# Designing a minibinder against a DUF4936 protein

A phenylalanine lies among the beta strands of the DUF4936 domain-containing protein from Betaproteobacteria, with a tyrosine, a methionine and other phenylalanines nearby and charged residues around them. This surface was the target for a 94-residue minibinder.

The target sequence: MPADDSSLKHYFIYYRIRDGVDVDDAHASVRNMQLALGKMTGVVGRLFVRDHEDTTWMEVYDGVADTGAFEQALREGVGQHGLEGIIQPGSARHMECFVECV

The starting binder: MKRRKKRITIEFRSLNDLFDRLEELFPEDLQFLIFSAFFFYRRTGRGPRMEREDRSLRLERNPDPGRNPYDATLRIFSEDGDEVVEEIILILLD

Structure prediction before any mutation:
Amino acid sequence: MPADDSSLKHYFIYYRIRDGVDVDDAHASVRNMQLALGKMTGVVGRLFVRDHEDTTWMEVYDGVADTGAFEQALREGVGQHGLEGIIQPGSARHMECFVECV
Amino acid sequence: MKRRKKRITIEFRSLNDLFDRLEELFPEDLQFLIFSAFFFYRRTGRGPRMEREDRSLRLERNPDPGRNPYDATLRIFSEDGDEVVEEIILILLD
């Protein structure tokens, strides 16, 4: 039976970068985590920033089949790459998971 | 809840503008939820849905844009999932 693409999960992680963070270093840290995550899970991550305001970042991970394994790998990657440390005080990495409407 | 569903229309000129409007209208968790749902739709042309223990959401594109001048409708459902409690009409201005 062919896979149903509409059952795949799509992850969006949104957060704000703290003042005083070196943006280039933070960007590299996120991209390095995404590269490692992609090698481990096969899921390619993308990173978006708001135009004209560079403190709002969004990570996107499309087409996830094994959500438990992916979420665990993501959690571990966030810790290993220190990504909690770039977040604005009082904010967090907000995660939402969607499937598409059929 | 016995009130009629709430309907909000958001007109915006860009994704940045959309987010600015959401910051005026909603708590942070709803801002992010609505924005990421519309962002998904803009990237893929398909409406996302999400169901959590305490709420569910669906975004559907306008099925007849020549007849109705909006881009998408986002609906947030009651806890039992039977009723739409909030409806957000999204209009990207040229």
């Amino acid at each position: 039976m062919p896979a149903d693409d509409s059952s795949l999960k799509h992850y969006f992680i949104y957060y704000r970068i703290r003042d005083g963070v070196d943006v280039d270093d933070a960007h590299a840290s996120v991209r390095n985590m995404q590269l490692a995550l992609g090698k481990m899970t096969g899921v390619v991550g993308r990173l978006f920033v708001r135009d004209h305001e560079d403190t709002t970042w969004m990570e996107v991970y499309d087409g996830v089949a094994d959500t438990g394994a992916f979420e665990q790998a993501l959690r571990e990657g966030v810790g290993q790459h220190g990504l909690e440390g770039i977040i604005q005080p009082g904010s967090a990495r907000h995660m939402e998971c969607f499937v598409e409407c059929v | 809840m016995k009130r009629r569903k709430k309907r909000i229309t958001i007109e915006f000129r860009s994704l940045n503008d959309l987010f600015d409007r959401l910051e005026e209208l909603f708590p942070e968790d709803l801002q992010f939820l609505i924005f990421s749902a519309f962002f998904f739709y803009r990237r893929t042309g398909r409406g996302p849905r999400m169901e959590r223990e305490d709420r569910s959401l669906r975004l559907e594109r306008n099925p007849d844009p020549g007849r109705n001048p909006y881009d998408a409708t986002l609906r947030i459902f009651s806890e039992d999932g039977d009723e739409v409690v909030e409806e957000i009409i999204l209009i990207l201005l040229d």

All structures and binding effects here are computed estimates that only experiments could confirm.

That phenylalanine was the target's F12. In the starting model, the binder's second helix lay across it, presenting F32, S36, F39 and F40. The first helix sat against the target's R50, while the binder's second strand and the loop before it made backbone hydrogen bonds with the target's V99 and C101. A script chose the mutations, and each candidate was built on the running best and compared with it. Mutated positions always belong to the binder.

1. The first candidate changed F to W at position 19, in the first helix, where the phenylalanine rested against the target's Y14 and R50. The predicted verdict was unchanged binding. Tryptophan kept those neighbours and also reached the target's T56, but the added surface apparently brought little, and the starting design remained the running best.

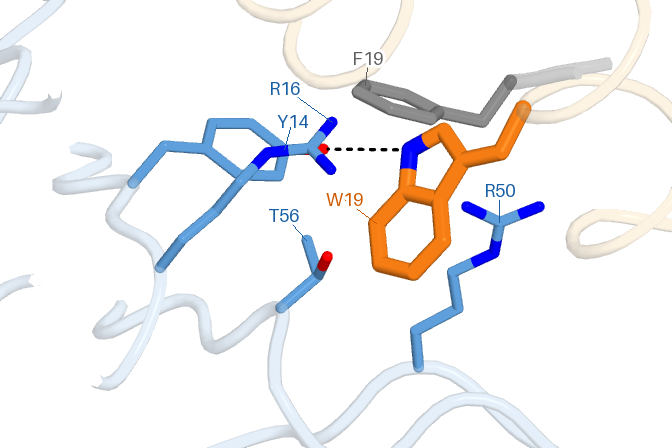
F to W at position 19, with the old side chain in gray, the new one in orange and the target's Y14, R16, R50 and T56 in blue. Here and below, any dashes link polar atoms that lie close in one sampled model; the text goes by what most predictions agree on, which may be fewer bonds.

2. Next came L to A at position 33, shortening a second-helix leucine that touched the target's E96 and F98. Predicted binding stayed level, and the mutation was not kept. The model could not place this binder reliably, though the tie suggested that the leucine contributed little.

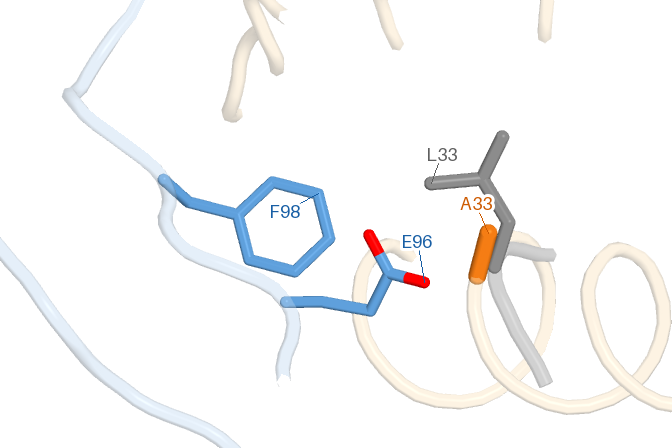
L to A at position 33, beside the target's E96 and F98.

3. The same leucine, lying against the target's E96 and F98, was then made polar with L to Q at position 33. The computed result was neutral, so leucine stayed. Glutamine hydrogen bonded to E96 and lost touch with F98. Either the trade was even or this position mattered little.

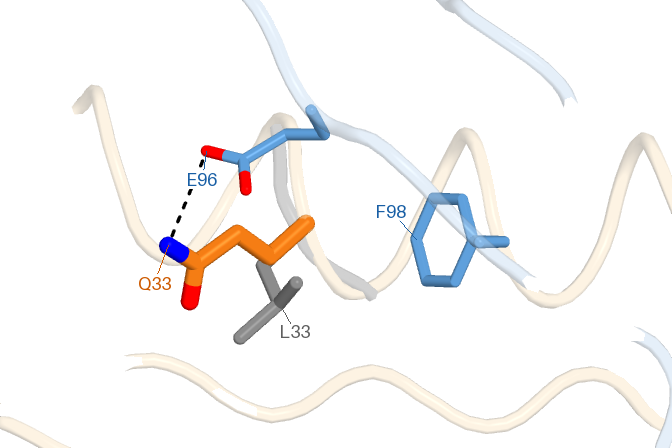
L to Q at position 33, beside the target's E96 and F98.

4. This candidate combined F to W at position 19, F to K at position 32 and F to H at position 40. On the target, the first ring had touched Y14 and R50, the second F12, Y14 and E96, and the third H10, F12 and E100. The predicted effect was weaker binding, and the set was dropped. No dependable pose emerged. Since the tryptophan alone had been neutral, the more polar residues near the target's F12 were plausible causes, but their effects could not be separated.

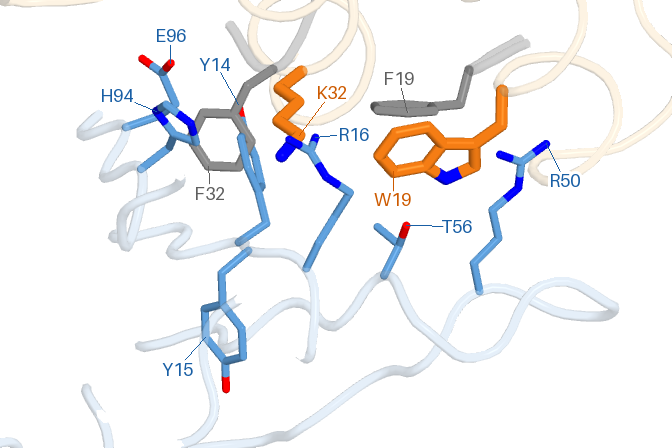
F to K at position 32 and F to W at position 19, with target residues including Y14, R50, H94 and E96.

5. Another combination made F to L at position 39, R to Q at position 46 and M to F at position 50. The phenylalanine had nestled among the target's F12, F48 and M58, the arginine had formed a salt bridge with its E100, and the methionine had leaned on its F98. The modelled verdict was reduced binding, and none was kept. The binder's placement was uncertain, so a smaller hydrophobic side chain, a missing charge and a stiff ring replacing a flexible chain all remained possible explanations.

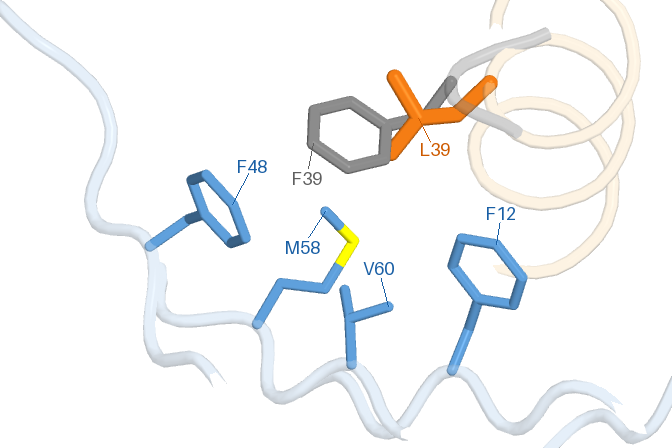
F to L at position 39, among the target's F12, F48, M58 and V60.

6. D to E at position 20 lengthened a first-helix acid that formed a salt bridge with the target's R50. Computed binding held level, and aspartate stayed. Keeping the negative charge may have been enough, although the pose was too uncertain to show whether the bridge survived.

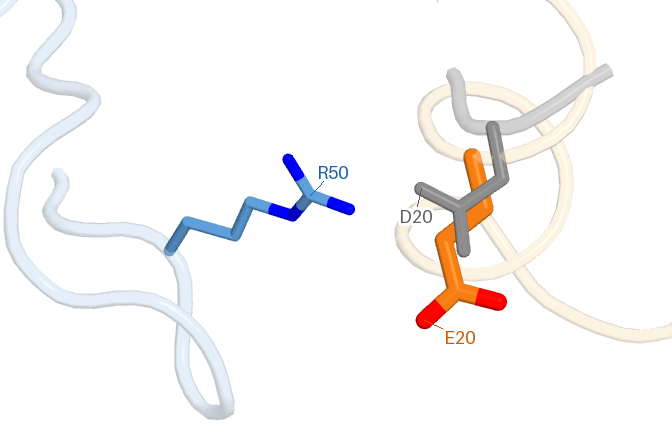
D to E at position 20, near the target's R50.

7. P to L at position 48 replaced a proline in the binder's second strand that sat against the target's F98. This registered as a predicted gain and became the running best. Leucine touched the same residue, so the contacts alone did not explain it. Proline fits poorly in most strands, and leucine may have better suited a stretch that paired with the target's backbone.

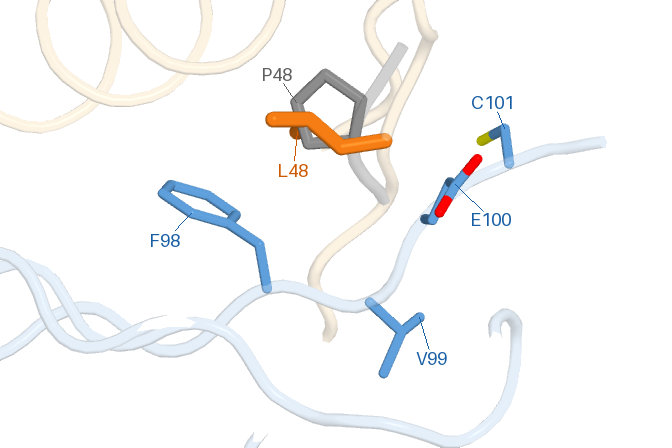
P to L at position 48, alongside the target's F98, V99, E100 and C101.

8. F to Y at position 40 added a hydroxyl to the ring lying against the target's H10, F12 and E100. The expected effect was much stronger binding, and the mutation was carried forward. Tyrosine preserved the packing and added a hydrogen bond to E100, while the binder's L48 now also reached the target's F12 and E100. Tyrosine probably suited this boundary because it offered a ring to the aromatic patch and a hydrogen bond donor to the acid beside it.

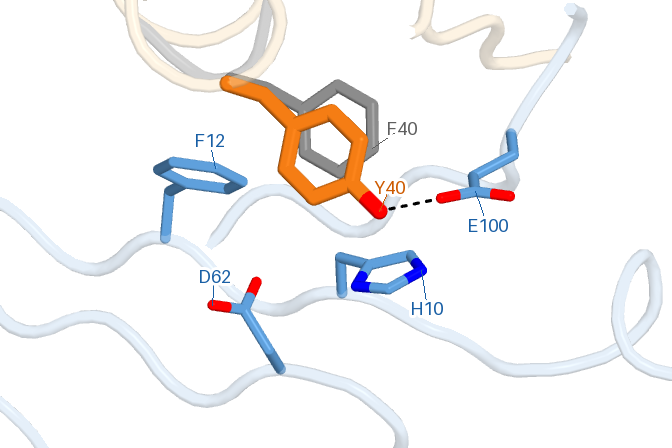
F to Y at position 40, with the target's H10, F12, D62 and E100.

9. M to G at position 50 removed a second-strand side chain that rested on the target's F98. The predicted verdict was sharply reduced binding, so methionine stayed. Glycine only grazed the target's C97 and F98. The binder's L57 picked up contact with F98, but its L48 lost the target's F12 and E100. Glycine likely both removed hydrophobic packing and loosened the strand.

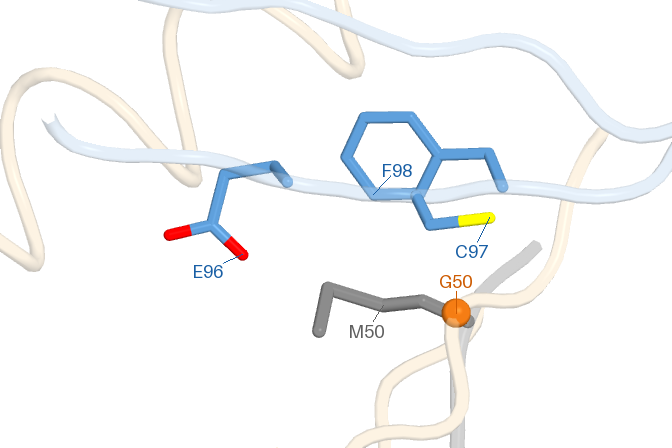
M to G at position 50, near the target's E96, C97 and F98.

10. This candidate joined F to Y at position 32, G to H at position 47 and L to W at position 48. In the running best, the phenylalanine touched the target's Y14 and M58, the glycine shared a backbone hydrogen bond with its C101, and the leucine met its F12, F98 and E100. Modelled binding dropped steeply, and the set was discarded. With no trustworthy pose, the cause stayed open. Histidine may have strained a loop shape that glycine allowed, or tryptophan may have been too bulky.

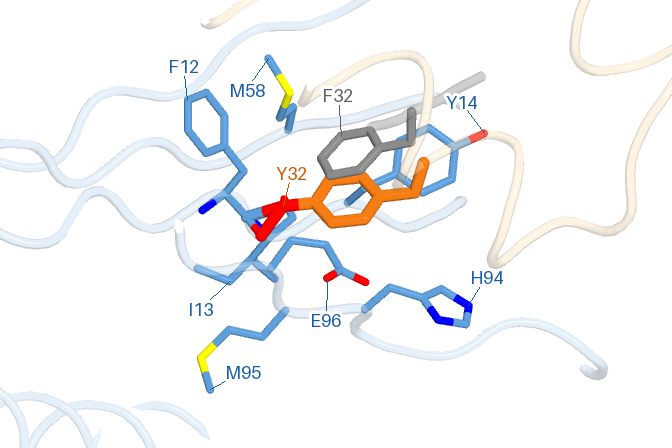
F to Y at position 32, with target residues including F12, Y14, M58 and H94.

11. L to A at position 33 came up again, now in a binder carrying L48 and Y40, where the leucine still touched the target's E96 and F98. The computed result was neutral, and the running best stood. Alanine hardly reached either residue, and the binder's N16 gained a backbone hydrogen bond to the target's R50. The leucine's contacts again looked dispensable.

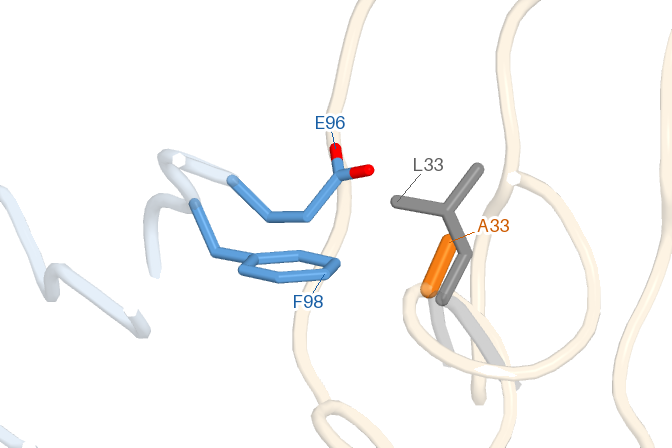
L to A at position 33, with the target's E96 and F98.

12. R to E at position 52 reversed the charge of a second-strand arginine that formed a salt bridge with the target's E96. Binding was predicted to get neither stronger nor weaker, and arginine stayed. The glutamate sat close to E96, acid beside acid, so the tie suggested that this pairing carried little weight, perhaps because water screened the charges.

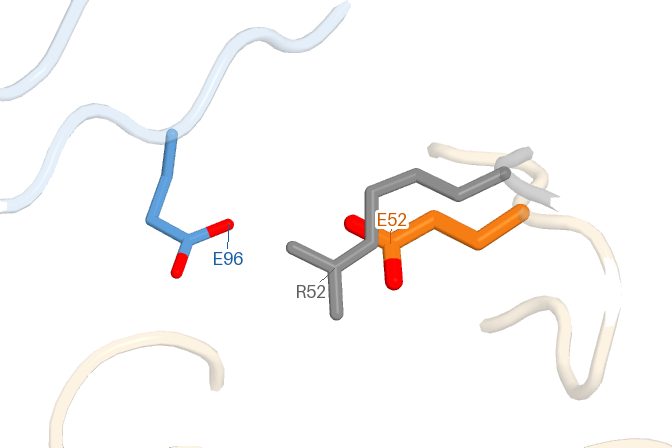
R to E at position 52, near the target's E96.

13. Next were F to W at position 19, F to Y at position 32 and N to S at position 62. The first phenylalanine touched the target's R50, the second touched its Y14 and M58, and the loop asparagine had no lasting target contact. The computed verdict was improved binding, and all three entered the running best. Tryptophan spread over the target's Y14, R50 and T56. Tyrosine lay against the target's Y14 and H94, with a backbone hydrogen bond to Y14, while the new serine stayed clear. The binder's S36 also gained a hydrogen bond to the target's Y14, and its L48 reached the target's H10. A closer fit around Y14 may have helped, but no single mutation could be credited.

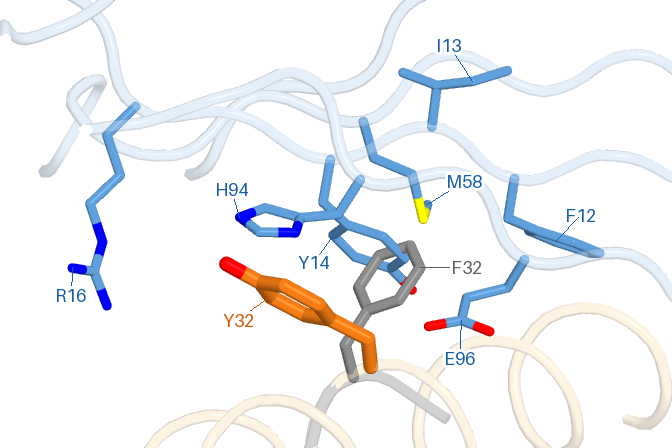
F to Y at position 32, surrounded by target residues including Y14, M58, H94 and E96.

14. The second helix then received Y to F at position 32, S to G at position 36 and Y to F at position 40. On the target, the first tyrosine had contacted Y14 and H94, the serine had touched F12 and F98 and bonded to Y14, and the second tyrosine had touched H10 and F12 and bonded to E100. Predicted binding fell sharply, and the set was rejected. Both rings kept their packing partners, but only the glycine's backbone still bonded to Y14, and the hydrogen bond to E100 vanished. The binder's L48 also lost the target's H10, F12 and E100. New first-helix contacts with the target's H52 and R16 evidently did not compensate. Undoing candidate 8 probably explained part of the loss, and glycine may have weakened the helix.

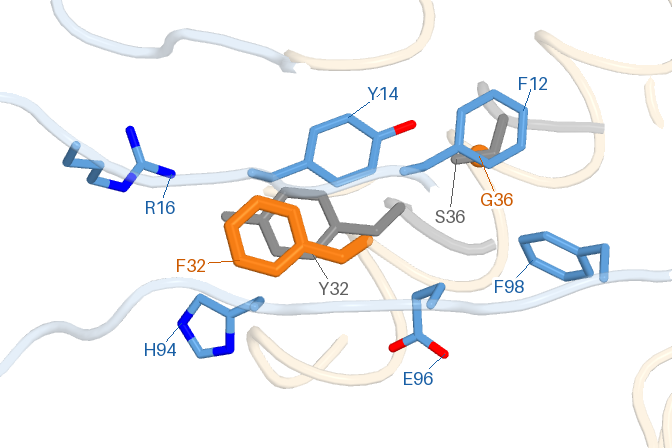
Y to F at position 32 and S to G at position 36, with target residues including F12, Y14, H94 and F98.

15. This candidate made Y to K at position 32, R to Y at position 42 and L to I at position 48. The tyrosine had met the target's Y14 and H94, the leucine its H10, F12, F98 and E100, and the arginine nothing consistently. The modelled result was neutral, and none was kept. Lysine preserved the tyrosine's packing and backbone hydrogen bond, suggesting that a ring was not essential there. Position 42 stayed off the target, and isoleucine touched only F98. The binder's W19 lost the target's T56, and its L33 lost F98. These thinner contacts did not explain the tie.

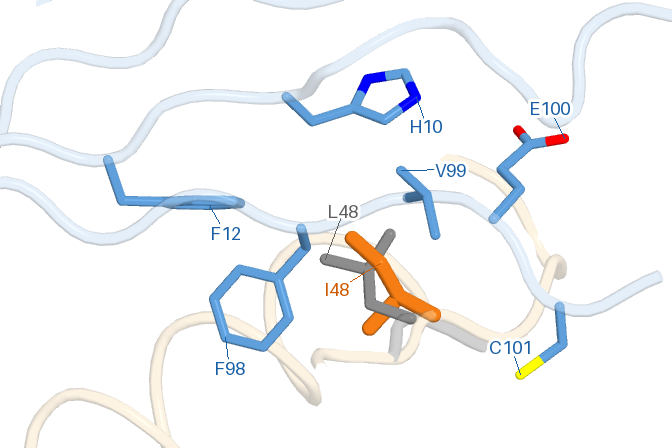
L to I at position 48, with target residues including H10, F12, F98 and E100.

16. Q to L at position 31, L to A at position 33 and E to P at position 53 came together. Of the old residues, only the leucine steadily touched the target, at E96 and F98. The expected effect was stronger binding, and this became the running best. Alanine just brushed those residues, and the other new side chains made no lasting contact. The binder's Y32 gained packing against the target's E96, while its E23 lost a salt bridge to the target's R50. The contacts gave no clear explanation. Since alanine alone had been neutral in earlier designs, the other mutations may have helped by steadying the binder's helix or loop.

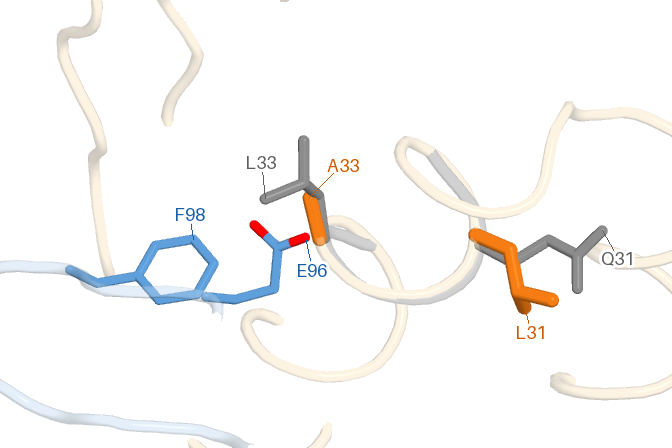
L to A at position 33 and Q to L at position 31, with the target's E96 and F98.

17. G to D at position 66 altered a loop residue with no regular target contact. The predicted verdict was unchanged binding, and glycine stayed. Aspartate did not engage the target either, probably because the loop lay too far from the interface.

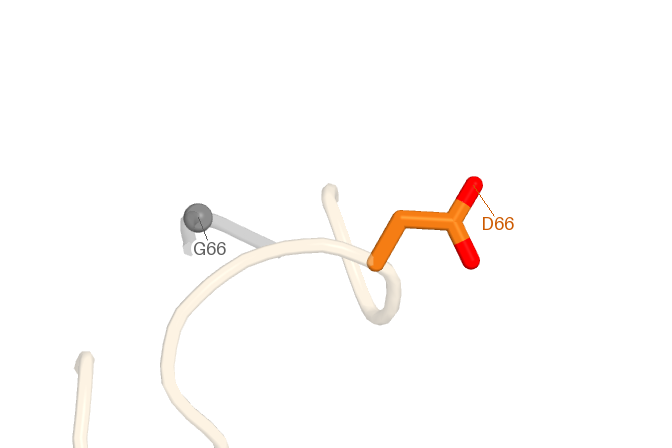
G to D at position 66, with the old binder laid onto the new pose and no target residue near enough to draw.

18. R to I at position 4, F to V at position 12 and R to Y at position 42 changed residues in a loop, the first strand and the second helix, none in steady contact with the target. Computed binding dropped, and the set was left behind. The replacements also stayed off the target, so contacts could not account for the loss. A disturbance to the binder's own fold was one possibility.

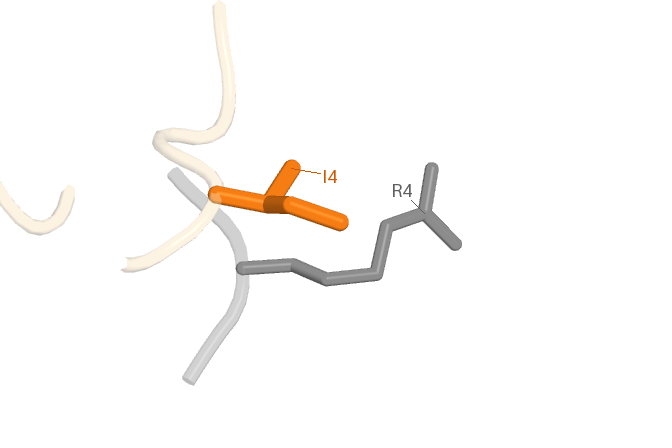
R to I at position 4, with no target residue near enough to draw.

19. This candidate combined W to F at position 19, Y to F at position 32 and S to G at position 36. All three old residues met the target's Y14, the tryptophan through packing and the tyrosine and serine with hydrogen bonds. Binding was predicted to get much weaker, and the running best stood. The binder's F19 touched only the target's R50, its F32 lay against the target's Y14 and T56 without the backbone bond, and its G36 merely skimmed the target's F12. Because the binder kept Y40 this time, the result suggested that the group around Y14 mattered in its own right, though no member was isolated.

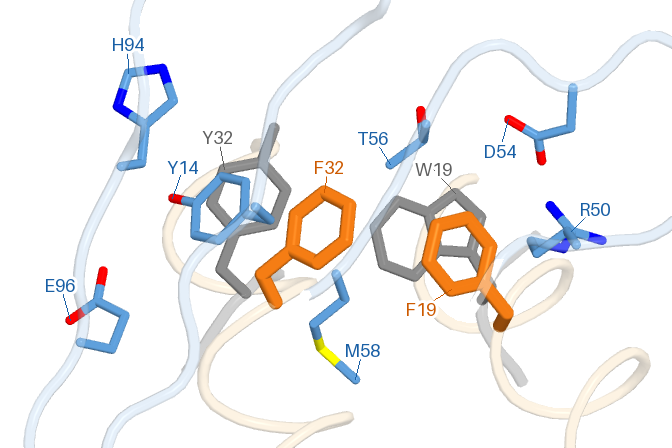
Y to F at position 32 and W to F at position 19, with target residues including Y14, R50, T56 and H94.

The best design overall was candidate 16, predicted to bind far better than the start, with a confidently modelled interface. It carried the new residues W19, L31, Y32, A33, Y40, L48, P53 and S62.

Its sequence: MKRRKKRITIEFRSLNDLWDRLEELFPEDLLYAIFSAFFYYRRTGRGLRMERPDRSLRLERSPDPGRNPYDATLRIFSEDGDEVVEEIILILLD

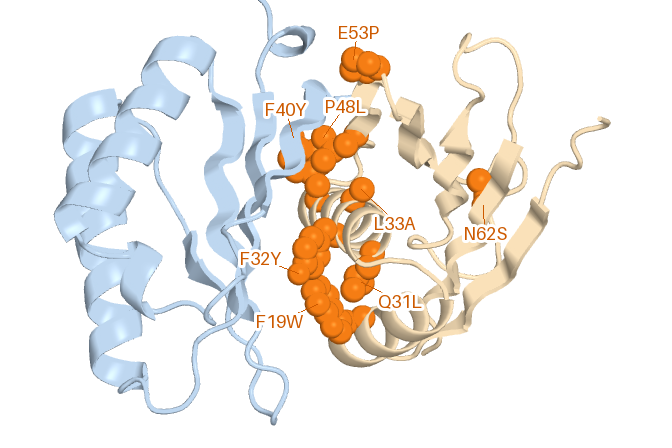
The whole final complex, with the target in pale blue, the binder in pale orange and the side chains that differ from the start as orange spheres.

The predictions favored a binder that covered this target's aromatic patch while hydrogen bonding to the polar groups in and around it. The clearest preference was tyrosine at binder position 40, with its ring against the target's H10 and F12 and its hydroxyl available to E100. Along the binder's second strand, they favored hydrophobic side chains facing the target's F98, with leucine preferred to proline at 48 and methionine strongly preferred to glycine at 50.

Around the target's Y14, the models favored the binder's W19, Y32 and S36 as a group: a broad ring, a side chain long enough to pack, and a small hydroxyl-bearing residue. Lysine at 32 was tolerated in one combination. The binder's aromatic F39, positive R46 and flexible G47 also looked worth keeping, although each was changed only alongside other mutations. Positions 33 and 52 were forgiving despite touching the target.

The predictions argued against glycine at 50, and against combinations that stripped hydroxyls from the second helix or added bulk at 47 and 48. They also favored caution away from the interface, where sets of mutations could lower predicted binding without any steady contact with the target.